Edits to a nanobody against a DUF5655 domain-containing protein

The target is a DUF5655 domain-containing protein from Eubacteriales.

Target sequence: MDETQTLALLAFFDGRPEEAALARALLGGILLALPETQVQVQKTQITLKHRHVFAALSLPRRSRDRKDHKLTLTLGLAHRLDSPRVDIATEPYPGRWTHHLLVSTPEDLDGQLLAWLQEAYAFAQSKR

Starting nanobody, numbered sequentially along the chain: QVQLVESGGGLVQPGGSLRLSCAASGFTVGDYIMAWFRQAPGKEREGVSWLAPYVDLTTYVDSVKDRFTISRHNANNTVYLQMNMLKPEDTAIYYCAANFDVFNPRSPEAYDYWGQGTQVTVSS

Modelled complex:
């Protein structure tokens, strides 16, 4: 049992029970779909690794999104996603795109988001 | 307080079908990872199928993929395992389990609550 990560998750969301519940639901679905994922709770983000980081959960930067108890899901792909669900997309290196998506409910982890996460997971595994 | 009660096991011929039920009390099945595990005589308990909280995301061990289907009925607070095309190697005690901790959901040690088990016997 990963008691240290469980306690770190509680501390990460201290005073934010709605965000904690959302994160637990998202992590549960992701870990079932992508079982070799390694989760690490850090100071400002919860990283998801498959050899390399493929995704992360964090608190949103905008005040309005925090007030709505949203989370930011960040995922890395070899290409830009063309979707209204993407809040911010950047290309810090050629052929490496970082996408930020706002997540509001567990149901946001749908077939489309899972497909993007599966692609990011495979991309992270293939990196040198 | 928290209880899981399995039912629906029995003796079936190869190629047959069974539907297992897991009636839960003390929590809402839709809020947690729910799973079926099985244990054959002389073997360690192994995962069979898992169901994510809130969404209809399911996953299966390779040996039962396309033959078994996990589902839930939130109105009855019950999780099901539909088992089709049963084989002798599916013979085992089947356990329903609930994971309140998100980490390591494929490991039986991640599961906080277990039912008593229901026997499935596939006999030629």
């Amino acid at each position: 049992m990963d008691e240290t990560q469980t306690l770190a998750l509680l501390a990460f969301f201290d005073g934010r029970p709605e965000e904690a519940a959302l994160a637990r639901a998202l992590l549960g679905g992701i870990l079932l779909a992508l079982p070799e994922t390694q989760v690490q709770v850090q100071k400002t983000q919860i990283t998801l690794k498959h050899r390399h980081v493929f995704a992360a959960l964090s608190l949103p930067r905008r005040s309005r999104d925090r007030k709505d108890h949203k989370l930011t899901l960040t995922l890395g792909l070899a290409h830009r996603l063309d979707s209204p669900r993407v809040d911010i997309a950047t290309e810090p290196y050629p052929g490496r795109w970082t996408h930020h998506l706002l997540v509001s409910t567990p149901e946001d982890l749908d077939g489309q988001l899972l497909a993007w996460l599966q692609e990011a997971y495979a991309f992270a595994q293939s990196k040198r | 307080q928290v209880q899981l009660v399995e039912s629906g096991g029995g003796l079936v011929q190869p190629g047959g079908s069974l539907r297992l039920s897991c009636a839960a009390s003390g929590f809402t099945v839709g809020d947690y990872i729910m799973a079926w595990f099985r244990q054959a005589p002389g073997k360690e308990r192994e995962g069979v199928s898992w169901l994510a909280p809130y969404v209809d995301l399911t996953t299966y061990v390779d040996s039962v993929k396309d033959r078994f289907t996990i589902s839930r009925h939130n109105a009855n607070n019950t999780v099901y395992l539909q088992m089709n095309m049963l084989k002798p190697e599916d013979t085992a005690i089947y356990y329903c389990a609930a994971n309140f901790d998100v980490f390591n959901p494929r490991s039986p040690e991640a599961y906080d609550y277990w039912g008593q088990g229901t026997q499935v016997t596939v006999s030629s």

All structures and binding outcomes here are computed, and none is measured.

The first mutant has threonine in place of Val102, tyrosine in place of Phe103 and alanine in place of Pro105, all in the binder's CDR3. Val102 rests on target Arg24, Phe103 on target Asp2, Gln5, Thr6, Leu9 and Val39, and Pro105 on target Leu31 and Leu32. Following these edits, predicted binding is greatly reduced. No reliable pose emerges, perhaps because three nonpolar contacts change at once, and the starting design stays.

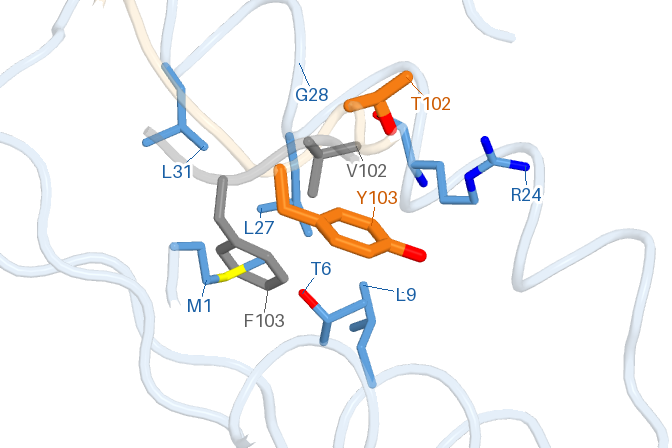
Tyrosine in place of Phe103 and threonine in place of Val102, with old side chains gray, new ones orange and target residues, including Thr6, Leu9 and Arg24, blue. These views use one predicted model apiece and draw its polar contacts as dashes; some don't hold up in repeat predictions, and the text doesn't count them.

The next mutant has leucine in place of Ile33, a CDR1 residue lying against target Gly28 and Leu32. With leucine introduced, predicted affinity falls sharply, and the edit is dropped. The binder's placement becomes uncertain. Since the two side chains are isomers, shape probably matters here.

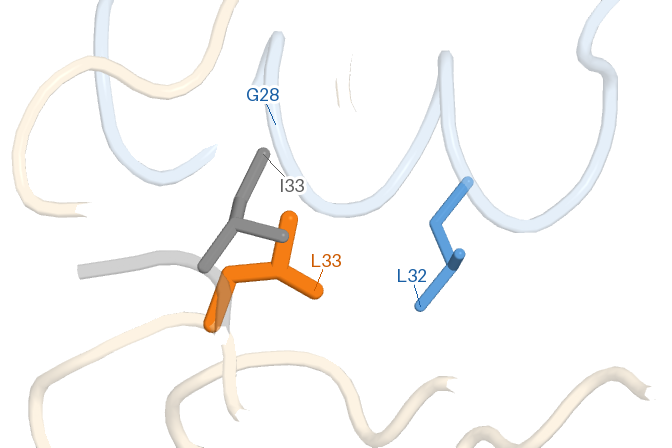
Leucine in place of Ile33, beside target Gly28 and Leu32.

Methionine in place of Pro105 changes the CDR3 contact with target Leu31 and Leu32. The expected effect on affinity is strongly detrimental, so proline stays. The mutant has no dependable pose, possibly because the loop needs the rigid ring.

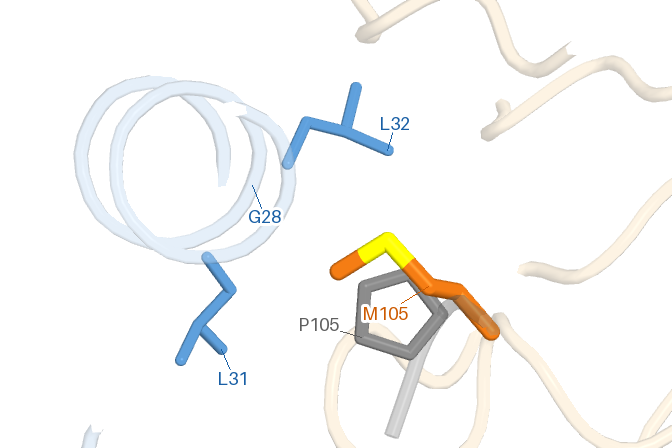
Methionine in place of Pro105, near target Gly28, Leu31 and Leu32.

Another CDR3 mutant has tryptophan in place of Phe100, lysine in place of Asn104 and aspartate in place of Ser107. Phe100 grazes target Arg24, Asn104 grazes target Asp2, and Ser107 makes no lasting contact. Following these edits, predicted binding is greatly enhanced, and this becomes the best design so far. Trp100 lies against target Arg24 and makes a backbone hydrogen bond to it, while Lys104 and Asp107 have no steady partner. Binder Asp31 and Tyr54 also gain hydrogen bonds to that arginine, binder Val55 meets target Pro106, and binder Ile33 leaves target Leu32. A broad indole suits arginine, making tryptophan a plausible cause, though it is not tested alone.

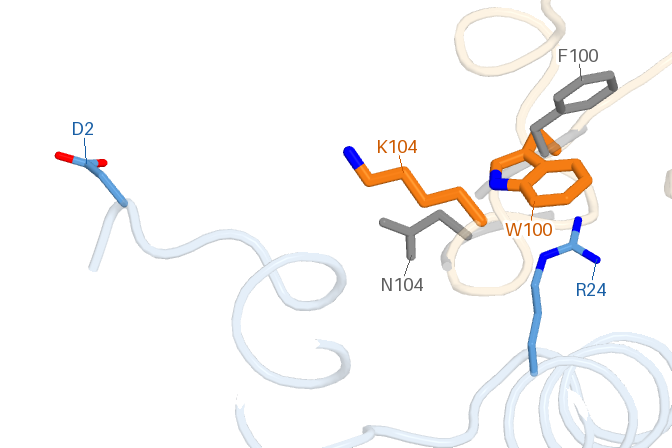
Tryptophan in place of Phe100 and lysine in place of Asn104, with target Asp2 and Arg24.

On this design, tyrosine is tried in place of Phe103, which sits among target Gln5, Thr6, Leu9, Leu27 and Val39. With tyrosine introduced, modelled affinity falls steeply, so phenylalanine stays. No convincing pose is found, suggesting that this largely nonpolar pocket cannot accommodate the added hydroxyl.

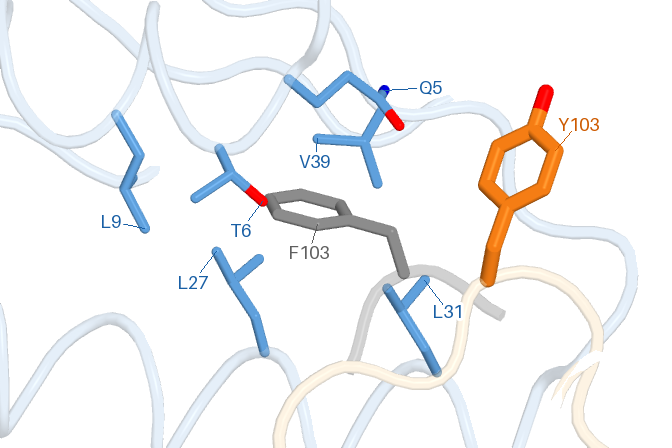
Tyrosine in place of Phe103, laid onto the earlier pose near target Leu9, Leu27 and Val39.

The next mutant combines proline in place of Asp31, lysine in place of Leu57 and leucine in place of Phe103. In CDR1, the Asp31 backbone bonds to target Arg24. In CDR2, Leu57 touches target Gly29, Ala33 and Leu114, while Phe103 occupies its pocket. The expected effect on affinity is about neutral, and the edits are not kept. Pro31 preserves the backbone bond, Lys57 hydrogen-bonds to the backbone of target Leu109, and Leu103 still reaches target Gln5, Leu9 and Val39. Binder Tyr54 loses its bond to target Arg24, so gains and losses may cancel.

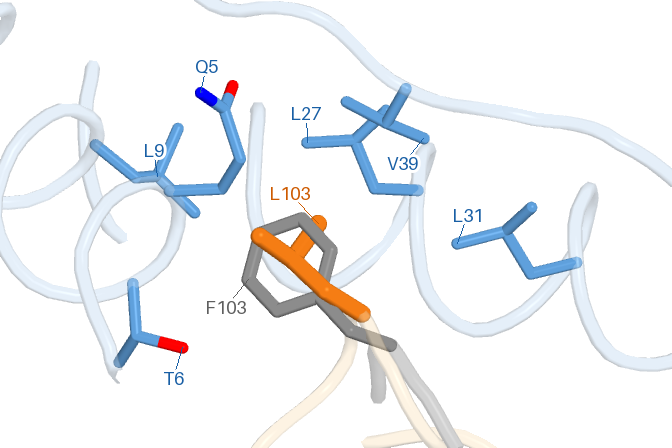
Leucine in place of Phe103, among target Gln5, Leu9, Leu27 and Val39.

Glycine in place of Tyr54 removes a CDR2 side chain that hydrogen-bonds to target Arg24 and rests on target Ala25 and Pro106. Following this edit, predicted binding is enhanced, giving a new best design so far. Gly54 only skims the surface, binder Leu57 gains target Leu109, and binder Arg106 loses target Pro35. Less bulk or a freer backbone may let CDR2 settle better.

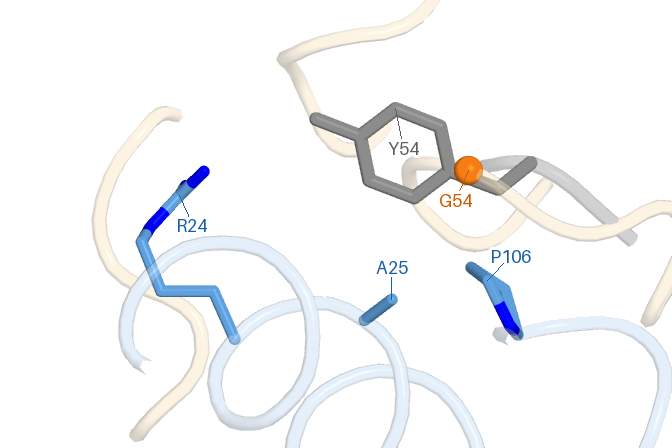
Glycine in place of Tyr54, near target Arg24, Ala25 and Pro106.

Next come proline in place of Ala52 in CDR2, and tyrosine in place of Asp101 and arginine in place of Asp112 in CDR3. The old contacts are light: Ala52 with target Gly28, Gly29 and Leu32, Asp101 with target Thr6, and Asp112 with target Met1. With these edits introduced, predicted affinity falls sharply, and they are discarded. The pose is unresolved, so contacts cannot identify the cause.

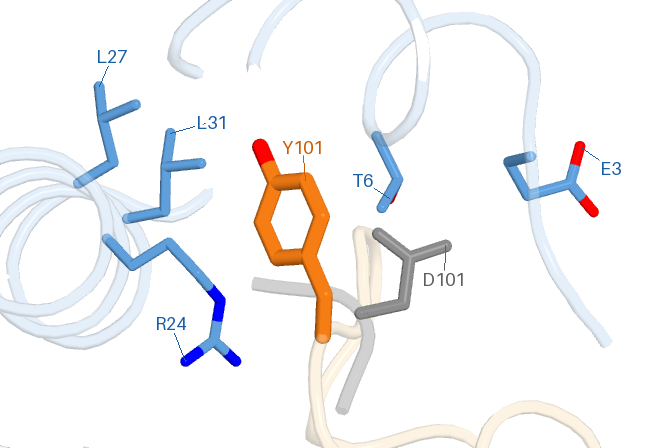
Tyrosine in place of Asp101, laid onto the earlier pose near target Glu3, Thr6 and Arg24.

Another mutant has tyrosine in place of Gly54, arginine in place of Leu57 and phenylalanine in place of Trp100. Gly54 skims target Ala25, Pro106 and Glu107, Leu57 touches target Gly29, Leu109 and Leu114, and Trp100 holds target Arg24. The expected effect on affinity is strongly detrimental, and none is kept. No clear pose remains, plausibly because two edits from earlier gains are undone, though Arg57 may contribute.

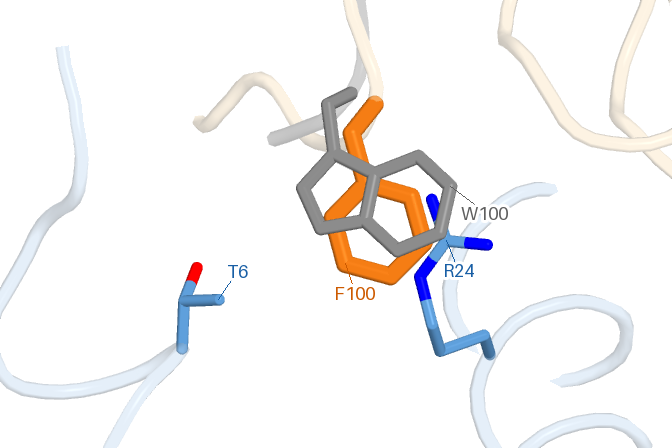
Phenylalanine in place of Trp100, laid onto the earlier pose beside target Thr6 and Arg24.

Tyrosine in place of Pro53 alters a CDR2 residue that brushes target Arg24, Ala25 and Gly28. Following this edit, predicted binding is reduced, so proline stays. Tyr53 presses against target Arg24 and Ala25, while binder Leu57 trades target Leu109 for Leu32. The added contact may not repay a shift in the loop.

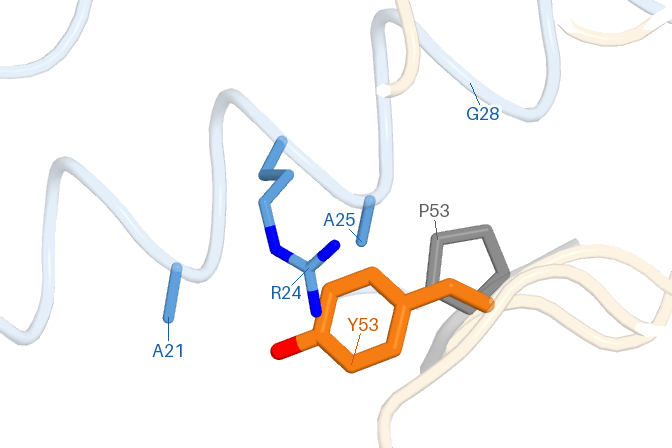
Tyrosine in place of Pro53, with target Ala21, Arg24, Ala25 and Gly28.

The next mutant has leucine in place of Asp101, proline in place of Val102 and glutamate in place of Phe103. Asp101 grazes target Thr6, Val102 rests on target Arg24 and Gly28, and Phe103 fills its pocket, now including target Val41. With these edits introduced, computed affinity falls steeply, and they are dropped. The binder cannot be placed reliably. Burying a charge at position 103 is one likely cost.

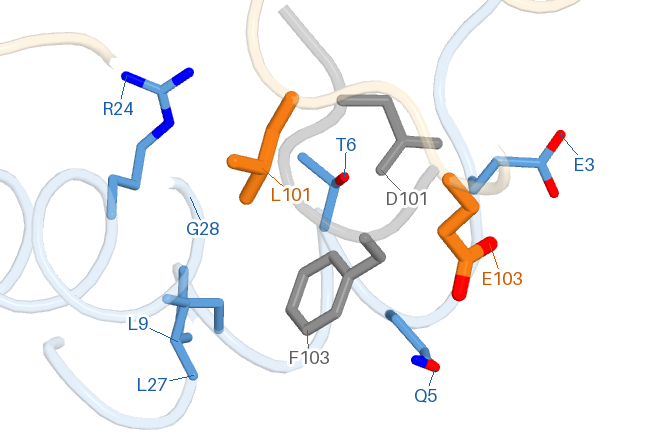
Glutamate in place of Phe103 and leucine in place of Asp101, laid onto the earlier pose near target Thr6, Leu9 and Leu27.

Proline in place of Leu57, tyrosine in place of Phe103 and alanine in place of Pro105 change contacts around target Leu109, Leu9 and Leu32, respectively. The expected effect on affinity is strongly detrimental, and the set is rejected. There is no trustworthy pose. Tyr103 could suffice to explain this, given its earlier result alone.

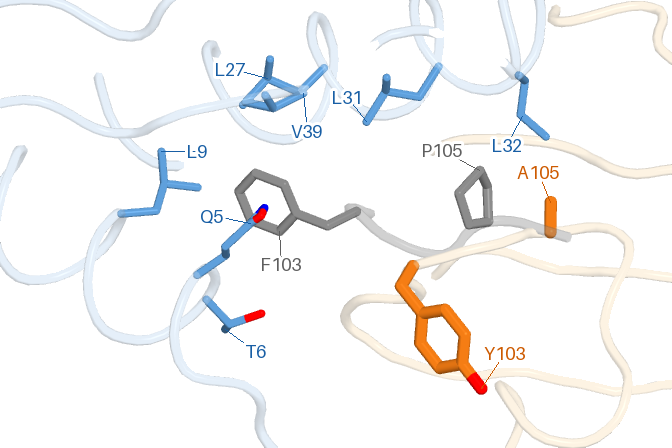
Tyrosine in place of Phe103 and alanine in place of Pro105, laid onto the earlier pose near target Leu9, Leu31 and Leu32.

Another mutant has serine in place of Gly30, glycine in place of Val55 and isoleucine in place of Leu57. Gly30 in CDR1 has no stable contact, Val55 touches target Pro106, and Leu57 touches target Gly29, Leu109 and Leu114. Following these edits, predicted binding is enhanced, and all three join the best design so far. Ser30 remains unengaged, Gly55 just brushes target Pro106, and Ile57 keeps target Gly29 and Leu109. Binder Pro53 now rests on target Ala25, suggesting that a slimmer CDR2 seats better, though no single edit can be credited.

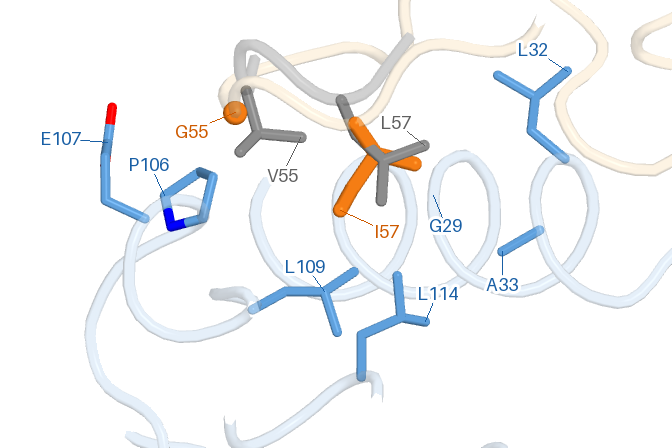
Isoleucine in place of Leu57 and glycine in place of Val55, near target Gly29, Pro106 and Leu109.

Next are lysine in place of Asp31, valine in place of Gly54 and serine in place of Ala110. Asp31 bonds to target Arg24, Gly54 skims target Ala25, Pro106 and Glu107, and Ala110 in CDR3 grazes target Met1. With these edits introduced, predicted affinity falls sharply, and none is retained. Val54 lies against target Ala25 and Pro106 and Ser110 changes little, but Lys31 loses the backbone bond and binder Phe103 loses target Thr6 and Leu27. Those losses probably outweigh the new packing.

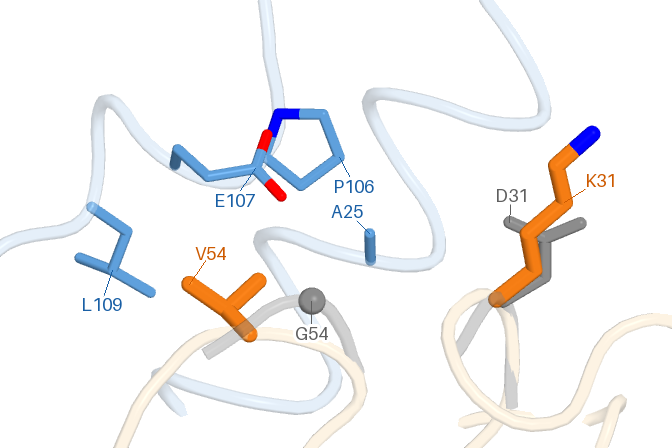
Valine in place of Gly54 and lysine in place of Asp31, with the old binder laid onto the new pose near target Ala25 and Pro106.

A CDR2 mutant has glycine in place of Pro53, arginine in place of Gly54 and glutamine in place of Gly55. Pro53 rests on target Ala25, and both glycines brush the area around target Pro106. The expected effect on affinity is strongly detrimental, so the edits are dropped. Arg54 forms a salt bridge with target Glu107 and Gln55 bonds to that residue's backbone, but Gly53 loses contact. These polar links may not compensate for an altered loop shape.

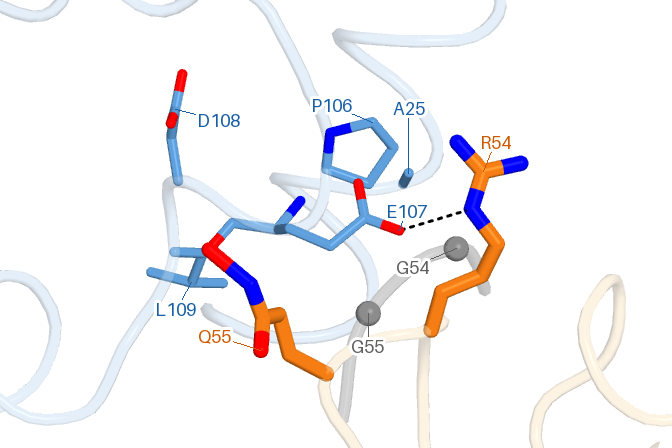
Glutamine in place of Gly55 and arginine in place of Gly54, near target Pro106, Glu107 and Leu109.

Valine in place of Ile57 shortens a side chain lying on target Gly29 and Leu109. Following this edit, predicted binding is essentially unaltered, and isoleucine stays. Val57 keeps both contacts and adds target Leu114, so either branched side chain seems to fit.

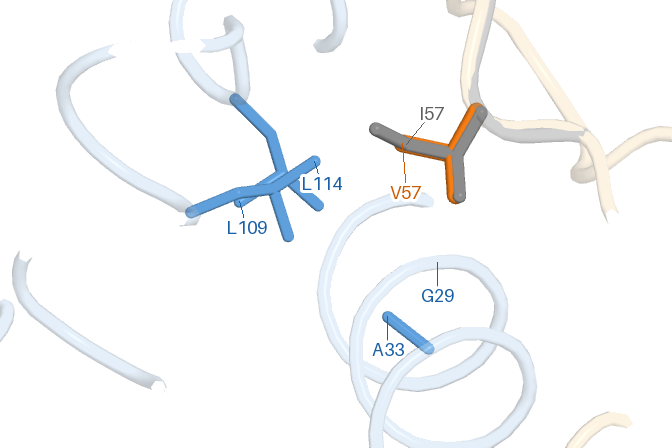
Valine in place of Ile57, with target Gly29, Ala33, Leu109 and Leu114.

Arginine in place of Gly55 changes a residue in light contact with target Pro106. With arginine introduced, modelled affinity falls steeply, so glycine stays. Arg55 lies against target Pro106 and Glu107 without a salt bridge, and binder Pro53 loses target Ala25. The long side chain may unseat the loop.

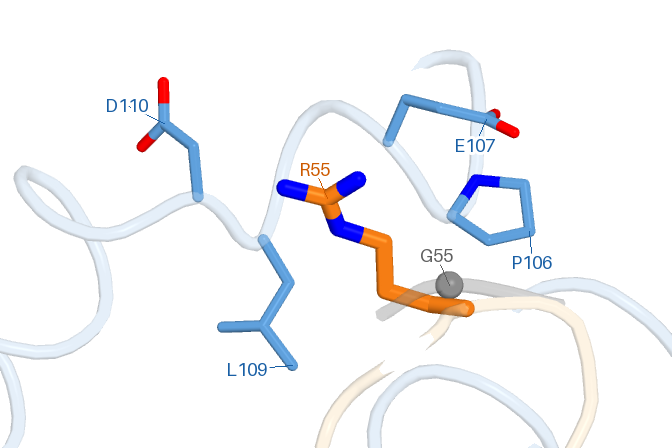
Arginine in place of Gly55, near target Pro106, Glu107, Leu109 and Asp110.

The best design overall carries Ser30, Gly54, Gly55, Ile57, Trp100, Lys104 and Asp107. It is predicted to bind far better than the start, with a confidently modelled interface.

Final sequence: QVQLVESGGGLVQPGGSLRLSCAASGFTVSDYIMAWFRQAPGKEREGVSWLAPGGDITTYVDSVKDRFTISRHNANNTVYLQMNMLKPEDTAIYYCAANWDVFKPRDPEAYDYWGQGTQVTVSS

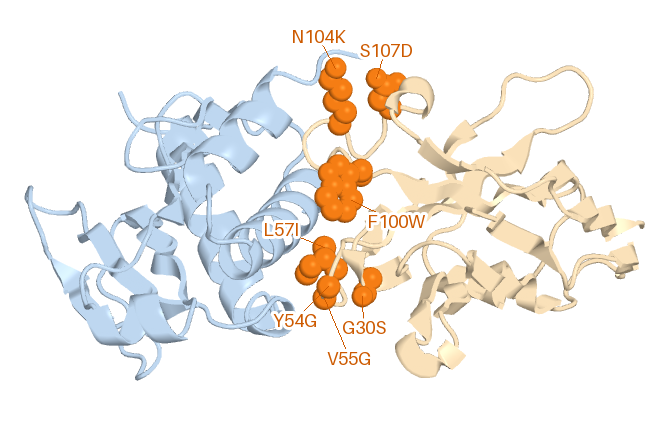
The final complex, with the target pale blue, the binder pale orange and side chains that differ from the start as orange spheres.

The predictions favor a mostly nonpolar CDR3 against the target's helices. Binder Phe103 fills the pocket at target Leu9, Leu27 and Val39, where leucine is tolerated in one combination, and binder Pro105 covers target Leu31 and Leu32. Target Arg24 is best met by the binder's large aromatic Trp100, Val102 and the backbone at position 31. Binder Asp101 and Arg106 add hydrogen bonds to target Thr6 and the Leu32 backbone.

In CDR2, the predictions favor proline at 53, glycines at 54 and 55, and isoleucine or valine at 57 against target Gly29 and Leu109, with the unedited Trp50 and Thr59 resting on target Leu32. They argue against tyrosine and probably charge at binder position 103, replacing Pro53 or Pro105, leucine at 33, and long polar side chains at 54 or 55, even when these add contacts.